# Interface mutations in a minibinder against a Chloroflexota VLRF1 domain protein

The binder covered a target surface where a helix lay beside strands and loops, forming a hydrophobic patch bordered by charged side chains. The target was the Actinobacteria/chloroflexi VLRF1 release factor domain-containing protein from Chloroflexota, and the binder was a 63-residue helical minibinder.

Target sequence: MSTKIQIIKQSEIFLNPTDLMKFIHEMSEQFYTEKTVYLAPVEKNASRSITAKISGPVIEKLVEQLDESNTGYMIIRRDMDVSVIIPPFPFSMDAIIEGDDTIMLEDMFDSSFEVGVILIRLGRFAIGVLKGDQLISSKTDTRQMKNRHRAGGSSQRRFERSRERLIRELFDKTCEVTKSLFDPHKSTIKYVFLGGEKHTIGRFLNRCEYLQKSGFDIQSRILSVDIPNNDAIKSIHQEVYKSKLLNYKIVIN

Starting binder sequence: MEKKYLLAQKQEYIAGHLLKLLQNNPDSDPKQAEEMKKAYEAAKKEVAKVAAEYQESLEKEEQ

Folding the sequences together gives this model.
Amino acid sequence: MSTKIQIIKQSEIFLNPTDLMKFIHEMSEQFYTEKTVYLAPVEKNASRSITAKISGPVIEKLVEQLDESNTGYMIIRRDMDVSVIIPPFPFSMDAIIEGDDTIMLEDMFDSSFEVGVILIRLGRFAIGVLKGDQLISSKTDTRQMKNRHRAGGSSQRRFERSRERLIRELFDKTCEVTKSLFDPHKSTIKYVFLGGEKHTIGRFLNRCEYLQKSGFDIQSRILSVDIPNNDAIKSIHQEVYKSKLLNYKIVIN
Amino acid sequence: MEKKYLLAQKQEYIAGHLLKLLQNNPDSDPKQAEEMKKAYEAAKKEVAKVAAEYQESLEKEEQ
Repeated sequence: MSTKIQIIKQSEIFLNPTDLMKFIHEMSEQFYTEKTVYLAPVEKNASRSITAKISGPVIEKLVEQLDESNTGYMIIRRDMDVSVIIPPFPFSMDAIIEGDDTIMLEDMFDSSFEVGVILIRLGRFAIGVLKGDQLISSKTDTRQMKNRHRAGGSSQRRFERSRERLIRELFDKTCEVTKSLFDPHKSTIKYVFLGGEKHTIGRFLNRCEYLQKSGFDIQSRILSVDIPNNDAIKSIHQEVYKSKLLNYKIVIN
Repeated sequence: MEKKYLLAQKQEYIAGHLLKLLQNNPDSDPKQAEEMKKAYEAAKKEVAKVAAEYQESLEKEEQ
């Protein structure tokens, strides 16, 4: 009697909603789906839900290996092939469906709710409110940043203090513009995303009292952006709506 | 050996389909498509390897 289950990642990619639905449909046409499992995001220490346990030993073991997800998982098992979808927005409930199902995922992509986006890197920001792929409002700005290092001694200390002041001014302006753009939509924005560099984002969030007190559902997934400019905010819906698709093969010894 | 071979073929099919999706989408990240192409080629090599092992196991059973 084999007691060893190996779960081996085959690929990890991001897909937009159209391509993700095409993939799921094609696999369902070509292969028999035993089970579709939705796992809503779980609070701390609850990643091993009863839903995962009753889904069987393969799915239970797979969930133990997965990184925590603030949006949950959709798990599709086809014999010894398992697909895991990490959606861009949180699933609302757990579900186990014998066979194929895409209802909760389709509902998510069709919802057209509003999303706040803050893109920030040192020297500039771009902020917007989206509804689906439509940019409702936005603002961008550029701030002069001094070179990191020029000289030693007292000149270096004066330079670093000046640079730190410019960074704080950037954060305060970013926060001010965020409040200006988000307040008209405060009852309709469902999620907020940040993009840029992780350390910069953390510092910004620690300084921006508006966001700290707002009650917005700030998502932990950091959007990829090189330059927070007008082009970036106009196309950021492509990053907001992407899902991560992981494919695994199962080997039982 | 038959199940191992069928799984390898399935993994090749999946990788090929994902590569096709990425290549046909002009907005996709070309680095993803290149990485998926490498995964597809690796899956093709695995099918060939497992096919040879499966054929060998069938020949041993005939003896």

All structures and outcomes described here were computed, and none was measured in a laboratory.

The binder's first helix laid Ile14, His17, Leu18 and Leu21 around target Phe23, while its second helix reached a target strand through Gln32 and Met36. Each step mutated the current lead and was compared with it. Residues belong to the binder unless assigned to the target.

## Step 1: Tyr13 to Gln and Asp27 to Leu

These mutations were predicted to impair binding and were discarded. Tyr13 had hydrogen-bonded to target Glu26 and rested against target Met27, Gln30 and Phe31, whereas glutamine only grazed the last two. Leu27, in the binder's loop, also drew away from target Gln238. Lost aromatic packing was a plausible cause.

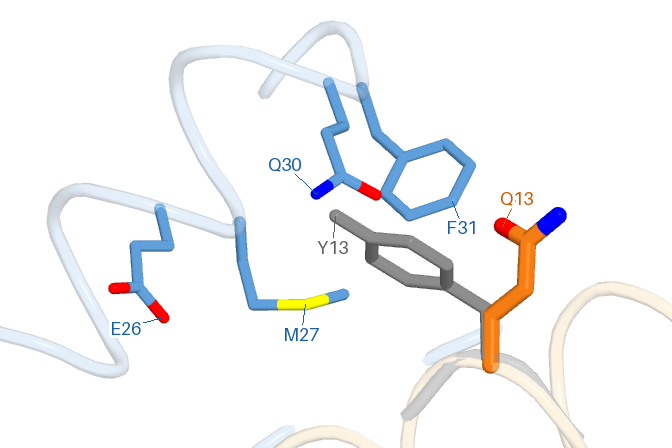
Tyr13 (gray) to Gln (orange), with target Glu26, Met27, Gln30 and Phe31 in blue. Each close-up shows one of several predicted models, with close polar atoms joined by dashes; the text counts only contacts that most of the models share.

## Step 2: Gln11 to Ser and Leu18 to Ile

Predicted affinity decreased sharply with this pair, which was dropped. Gln11 had lain against target Gln10 and Lys249, and Leu18 against target Ile13, Phe23 and Leu245. The variant could not be placed reliably, leaving open whether the shorter serine or the differently branched isoleucine was responsible.

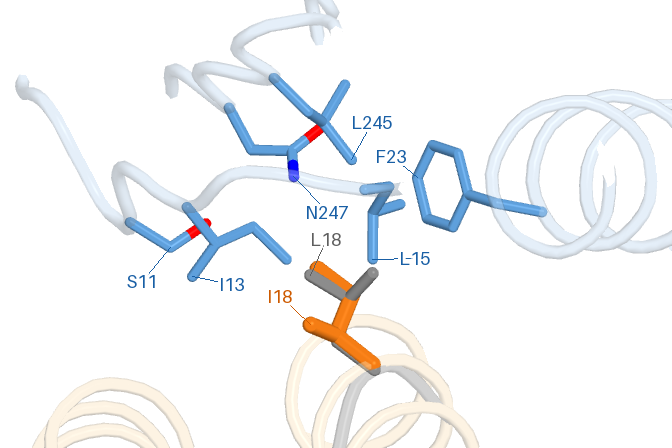
Leu18 to Ile, near target Ile13, Phe23 and Leu245.

## Step 3: Leu22 to His and Gln32 to Leu

The combination was predicted to be severely damaging and was not kept. No dependable complex emerged. Both original residues had touched target Ile13, and Gln32 had hydrogen-bonded to the backbone of target Phe14. A leucine side chain cannot form such a bond, and histidine may have suited the nonpolar contact poorly.

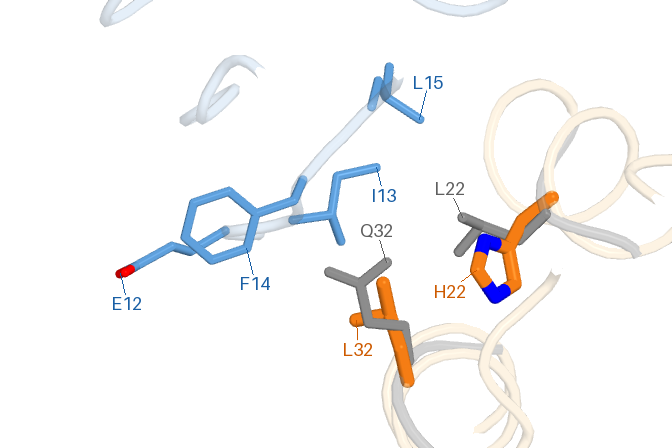
Gln32 to Leu and Leu22 to His, overlaid on the earlier pose beside target Ile13 and Phe14.

## Step 4: Leu7 to Ile and Ile14 to Met

With these substitutions predicted affinity decreased, and the starting design remained the current lead. Ile7 still met target Met80 and Lys249. Met14 stayed on target Phe23 and Met27 but exchanged target Asp81 for target Asn247. Lys10 and Gln11 even gained polar interactions with target Asp81, so the contacts did not explain the decline.

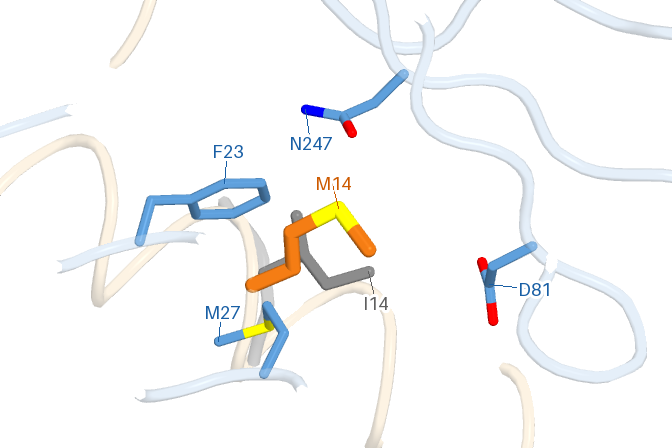
Ile14 to Met, among target Phe23, Met27, Asp81 and Asn247.

## Step 5: Tyr13 to Asn and Leu18 to Tyr

This pair was predicted to impair binding greatly and was rejected. The binding geometry became uncertain. Asparagine was probably too short to replace the ring at target Met27 and Phe31, and tyrosine may have been too bulky and polar for the site between target Ile13, Phe23 and Leu245.

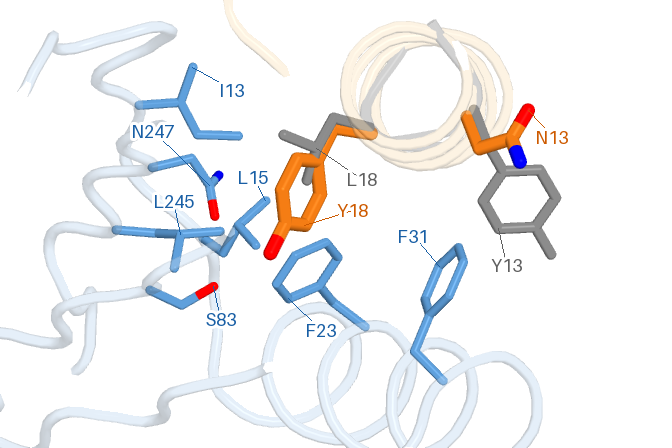
Tyr13 to Asn and Leu18 to Tyr, superimposed on the earlier pose with target Ile13, Phe23, Phe31 and Leu245.

## Step 6: Leu7 to Ala and Lys10 to Gln

Predicted affinity increased greatly, and this variant became the current lead. Like lysine, Gln10 hydrogen-bonded to the backbone of target Arg78, but it also engaged the backbone of target Met80 and Asp81. An amide both donates and accepts hydrogen bonds, which probably suited this loop. Ala7 preserved contact with target Met80 and Lys249, and its smaller size may have contributed. Gln11 gained a hydrogen bond to target Asp81, and His17 replaced Tyr13 in bonding to target Glu26.

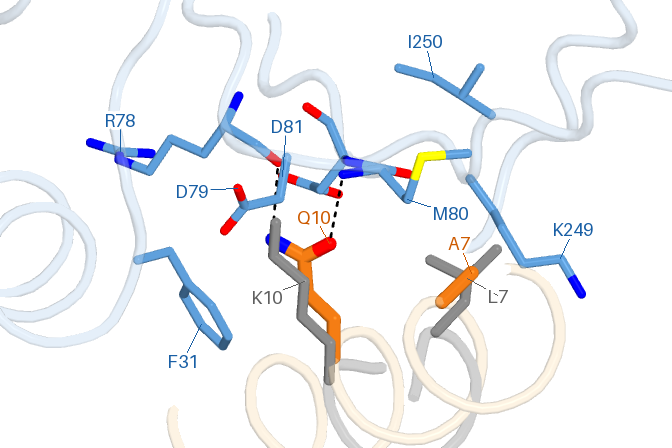
Lys10 to Gln and Leu7 to Ala, with target Arg78, Met80, Asp81 and Lys249.

## Step 7: Gln10 to Lys and Asp27 to Gln

Together these changes were predicted to be highly damaging, and neither was retained. The variant had no trustworthy placement. Because Asp27 had only brushed target Gln238 in the current lead, losing the backbone hydrogen bonds of Gln10 was the likelier explanation.

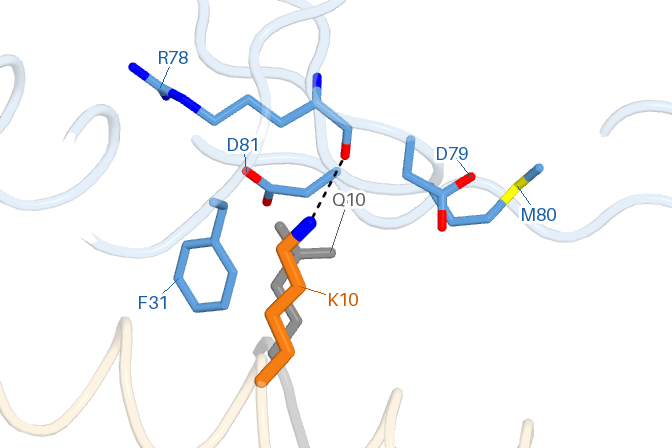
Gln10 to Lys, beside target Phe31, Arg78, Met80 and Asp81.

## Step 8: Ile14 to Val and Leu22 to Ala

Shortening both side chains was predicted to impair binding, so the current lead stood. Val14 kept target Phe23 and traded target Asp81 for target Met27. Ala22 scarcely reached target Ile13, which also lost contact with Leu18, and Gln10 lost its bond to the backbone of target Asp81. Thinner hydrophobic packing may have loosened the helix.

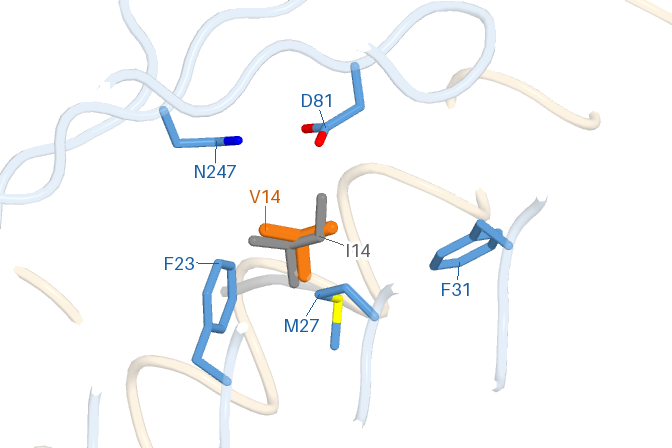
Ile14 to Val, facing target Phe23, Met27 and Asp81.

## Step 9: His17 to Phe and Glu46 to Asp

These mutations were predicted to be advantageous, and both entered the current lead. Phe17 gave up the hydrogen bond to target Glu26, which Tyr13 regained, and added packing against target Lys22 and Phe23. On the second helix, Asp46 formed a salt bridge with target Lys249, which Glu46 had hardly contacted. Broader nonpolar coverage, the charge pair or both could have accounted for the gain.

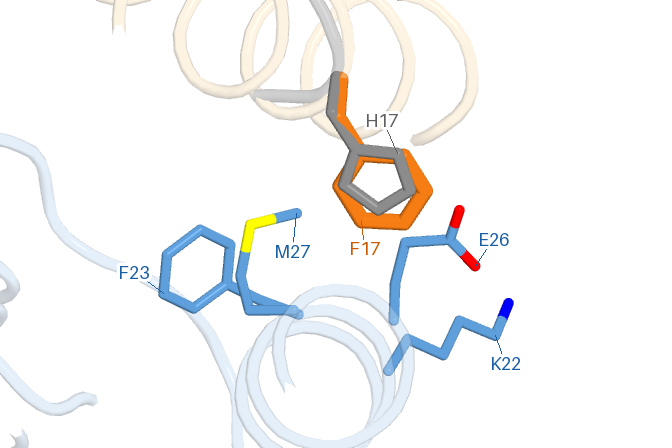
His17 to Phe, against target Lys22, Phe23, Glu26 and Met27.

## Step 10: Gln10 to Phe and Phe17 to Leu

A large decrease in predicted affinity followed, and the pair was discarded. Phe10 lay against target Phe31 and Met80 without the backbone hydrogen bonds of glutamine, while Leu17 no longer reached target Lys22. The Gln11 bond to target Asp81 and the Asp46 salt bridge also disappeared. New contacts elsewhere apparently could not replace this polar network.

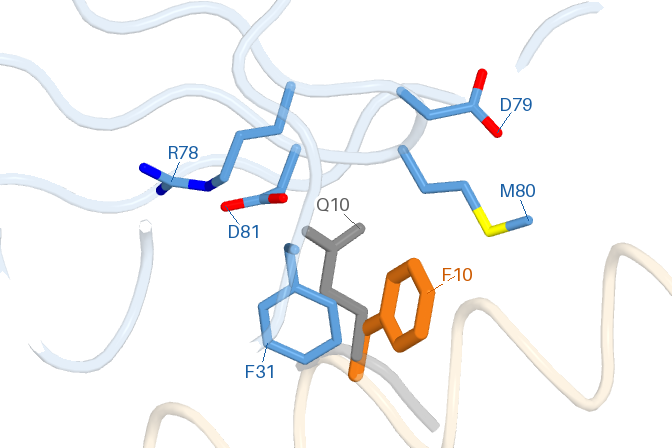
Gln10 to Phe, near target Phe31, Met80 and Asp81.

## Step 11: Gln11 to Lys and Leu18 to Ser

The substitutions were predicted to impair binding severely and were set aside. No bound arrangement could be assigned with confidence. Serine would have left target Ile13, Phe23 and Leu245 poorly covered, and lysine may have put a positive charge near target Lys249 where glutamine had bonded to target Asp81.

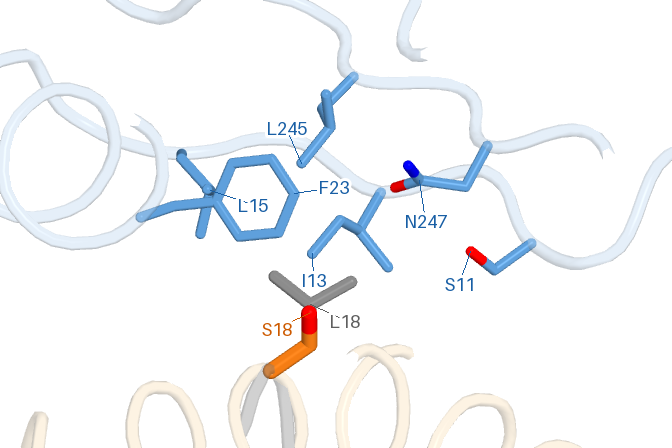
Leu18 to Ser, laid onto the earlier pose among target Ile13, Phe23 and Leu245.

## Step 12: Phe17 to Leu and Leu18 to Ile

This pair was predicted to be tolerated, with no clear gain, and the current lead was kept. Ile18 retained the partners of leucine, and Leu17 still covered target Phe23, Glu26 and Met27, although Tyr13 lost its hydrogen bond. In hindsight, this implicated Gln10 to Phe in step 10 and, less directly because the background differed, Gln11 to Ser in step 2.

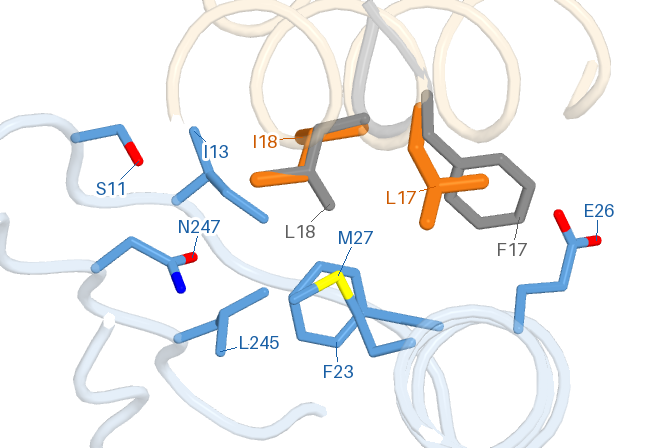
Leu18 to Ile and Phe17 to Leu, with target Ile13, Phe23, Met27 and Leu245.

## Step 13: Leu18 to His and Asp46 to Glu

Predicted affinity fell steeply for this variant, which was rejected. Its position on the target was unresolved. Histidine would have brought a polar ring into the hydrophobic site beside target Phe23, and restoring glutamate may have removed the salt bridge to target Lys249.

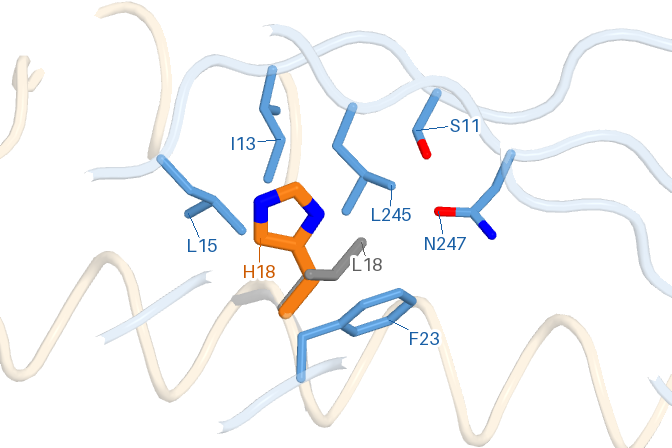
Leu18 to His, overlaid on the earlier pose near target Ile13, Phe23 and Leu245.

## Step 14: Phe17 to Met and Gln32 to Tyr

These changes were predicted to be strongly damaging and were not carried forward. Met17 lost contact with target Lys22. Tyr32 found a hydrogen bond to target Lys242 but gave up target Ile13 and the bond to the backbone of target Phe14. Since Leu17 had been tolerated with the same partners as Met17, position 32 was the more probable cause.

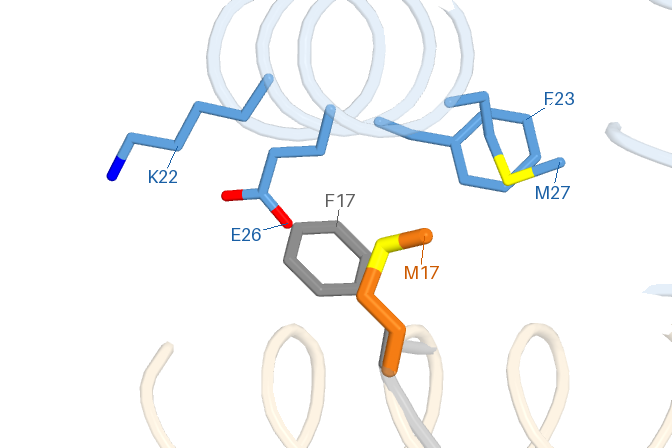
Phe17 to Met, beside target Lys22, Phe23, Glu26 and Met27.

## Step 15: Gln10 to Asp and Gln32 to Ala

Replacing both glutamines was predicted to impair binding, leaving the current lead unchanged. Asp10 still touched target Phe31, but it lost the backbone hydrogen bonds and sat near target Asp81, where the like charges probably repelled. Ala32 made no persistent contact with the strand that glutamine had held.

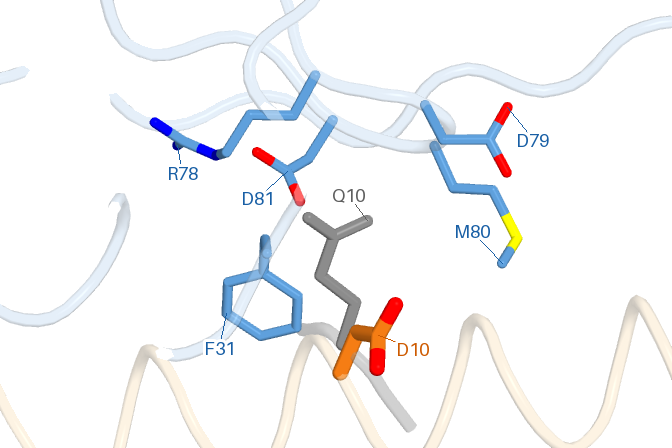
Gln10 to Asp, with target Phe31, Arg78 and Asp81.

## Step 16: Ala7 to Glu and Leu21 to His

Predicted affinity decreased greatly, and both mutations were dropped. Glu7 left target Lys249 and lay near target Asp79, while Gln10 lost its bonds to the backbone of target Met80 and Asp81. His21 kept target Asp19 but exchanged target Lys22 for target Leu15. Repulsion at the acidic loop was plausible, though histidine may also have contributed.

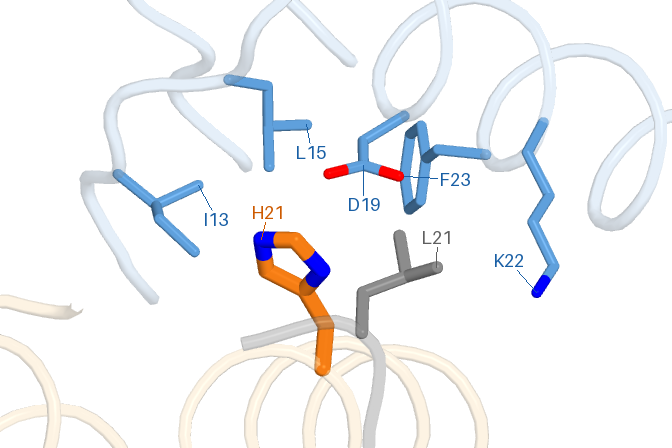
Leu21 to His, near target Leu15, Asp19 and Lys22.

## The final design and the preferences of the target

The best design came from step 9 and carried Leu7 to Ala, Lys10 to Gln, His17 to Phe and Glu46 to Asp. Its interface was modelled with confidence, and its predicted affinity was far above that of the starting design.

Final binder sequence: MEKKYLAAQQQEYIAGFLLKLLQNNPDSDPKQAEEMKKAYEAAKKDVAKVAAEYQESLEKEEQ

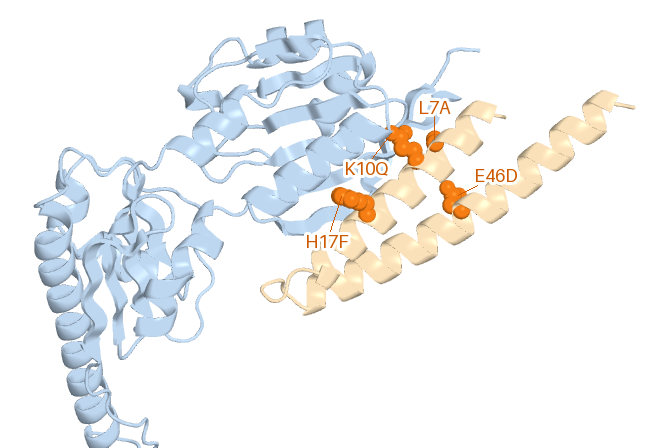
The final complex, with the target pale blue, the binder pale orange and the mutated side chains as orange spheres.

The predictions favored a hydrophobic helix face over target Ile13, Phe23 and Met27, built from Tyr13, Ile14, Phe17, Leu18 and Leu22, with Leu21 alongside. Leucine at 17 and isoleucine at 18 were tolerated together. Around this core, they favored Gln10 against the backbone from target Arg78 to Asp81, a small Ala7 nearby, Gln11 at target Asp81, Gln32 at the backbone of target Phe14, and Asp46 opposite target Lys249.

Because mutations came in pairs, preferences at single positions remained inferences. The predictions disfavored variants with polar residues at 18, smaller side chains at 13, 14 or 22, acidic residues at 7 or 10 near target Asp79 and Asp81, or replacements for the glutamines at 10, 11 and 32.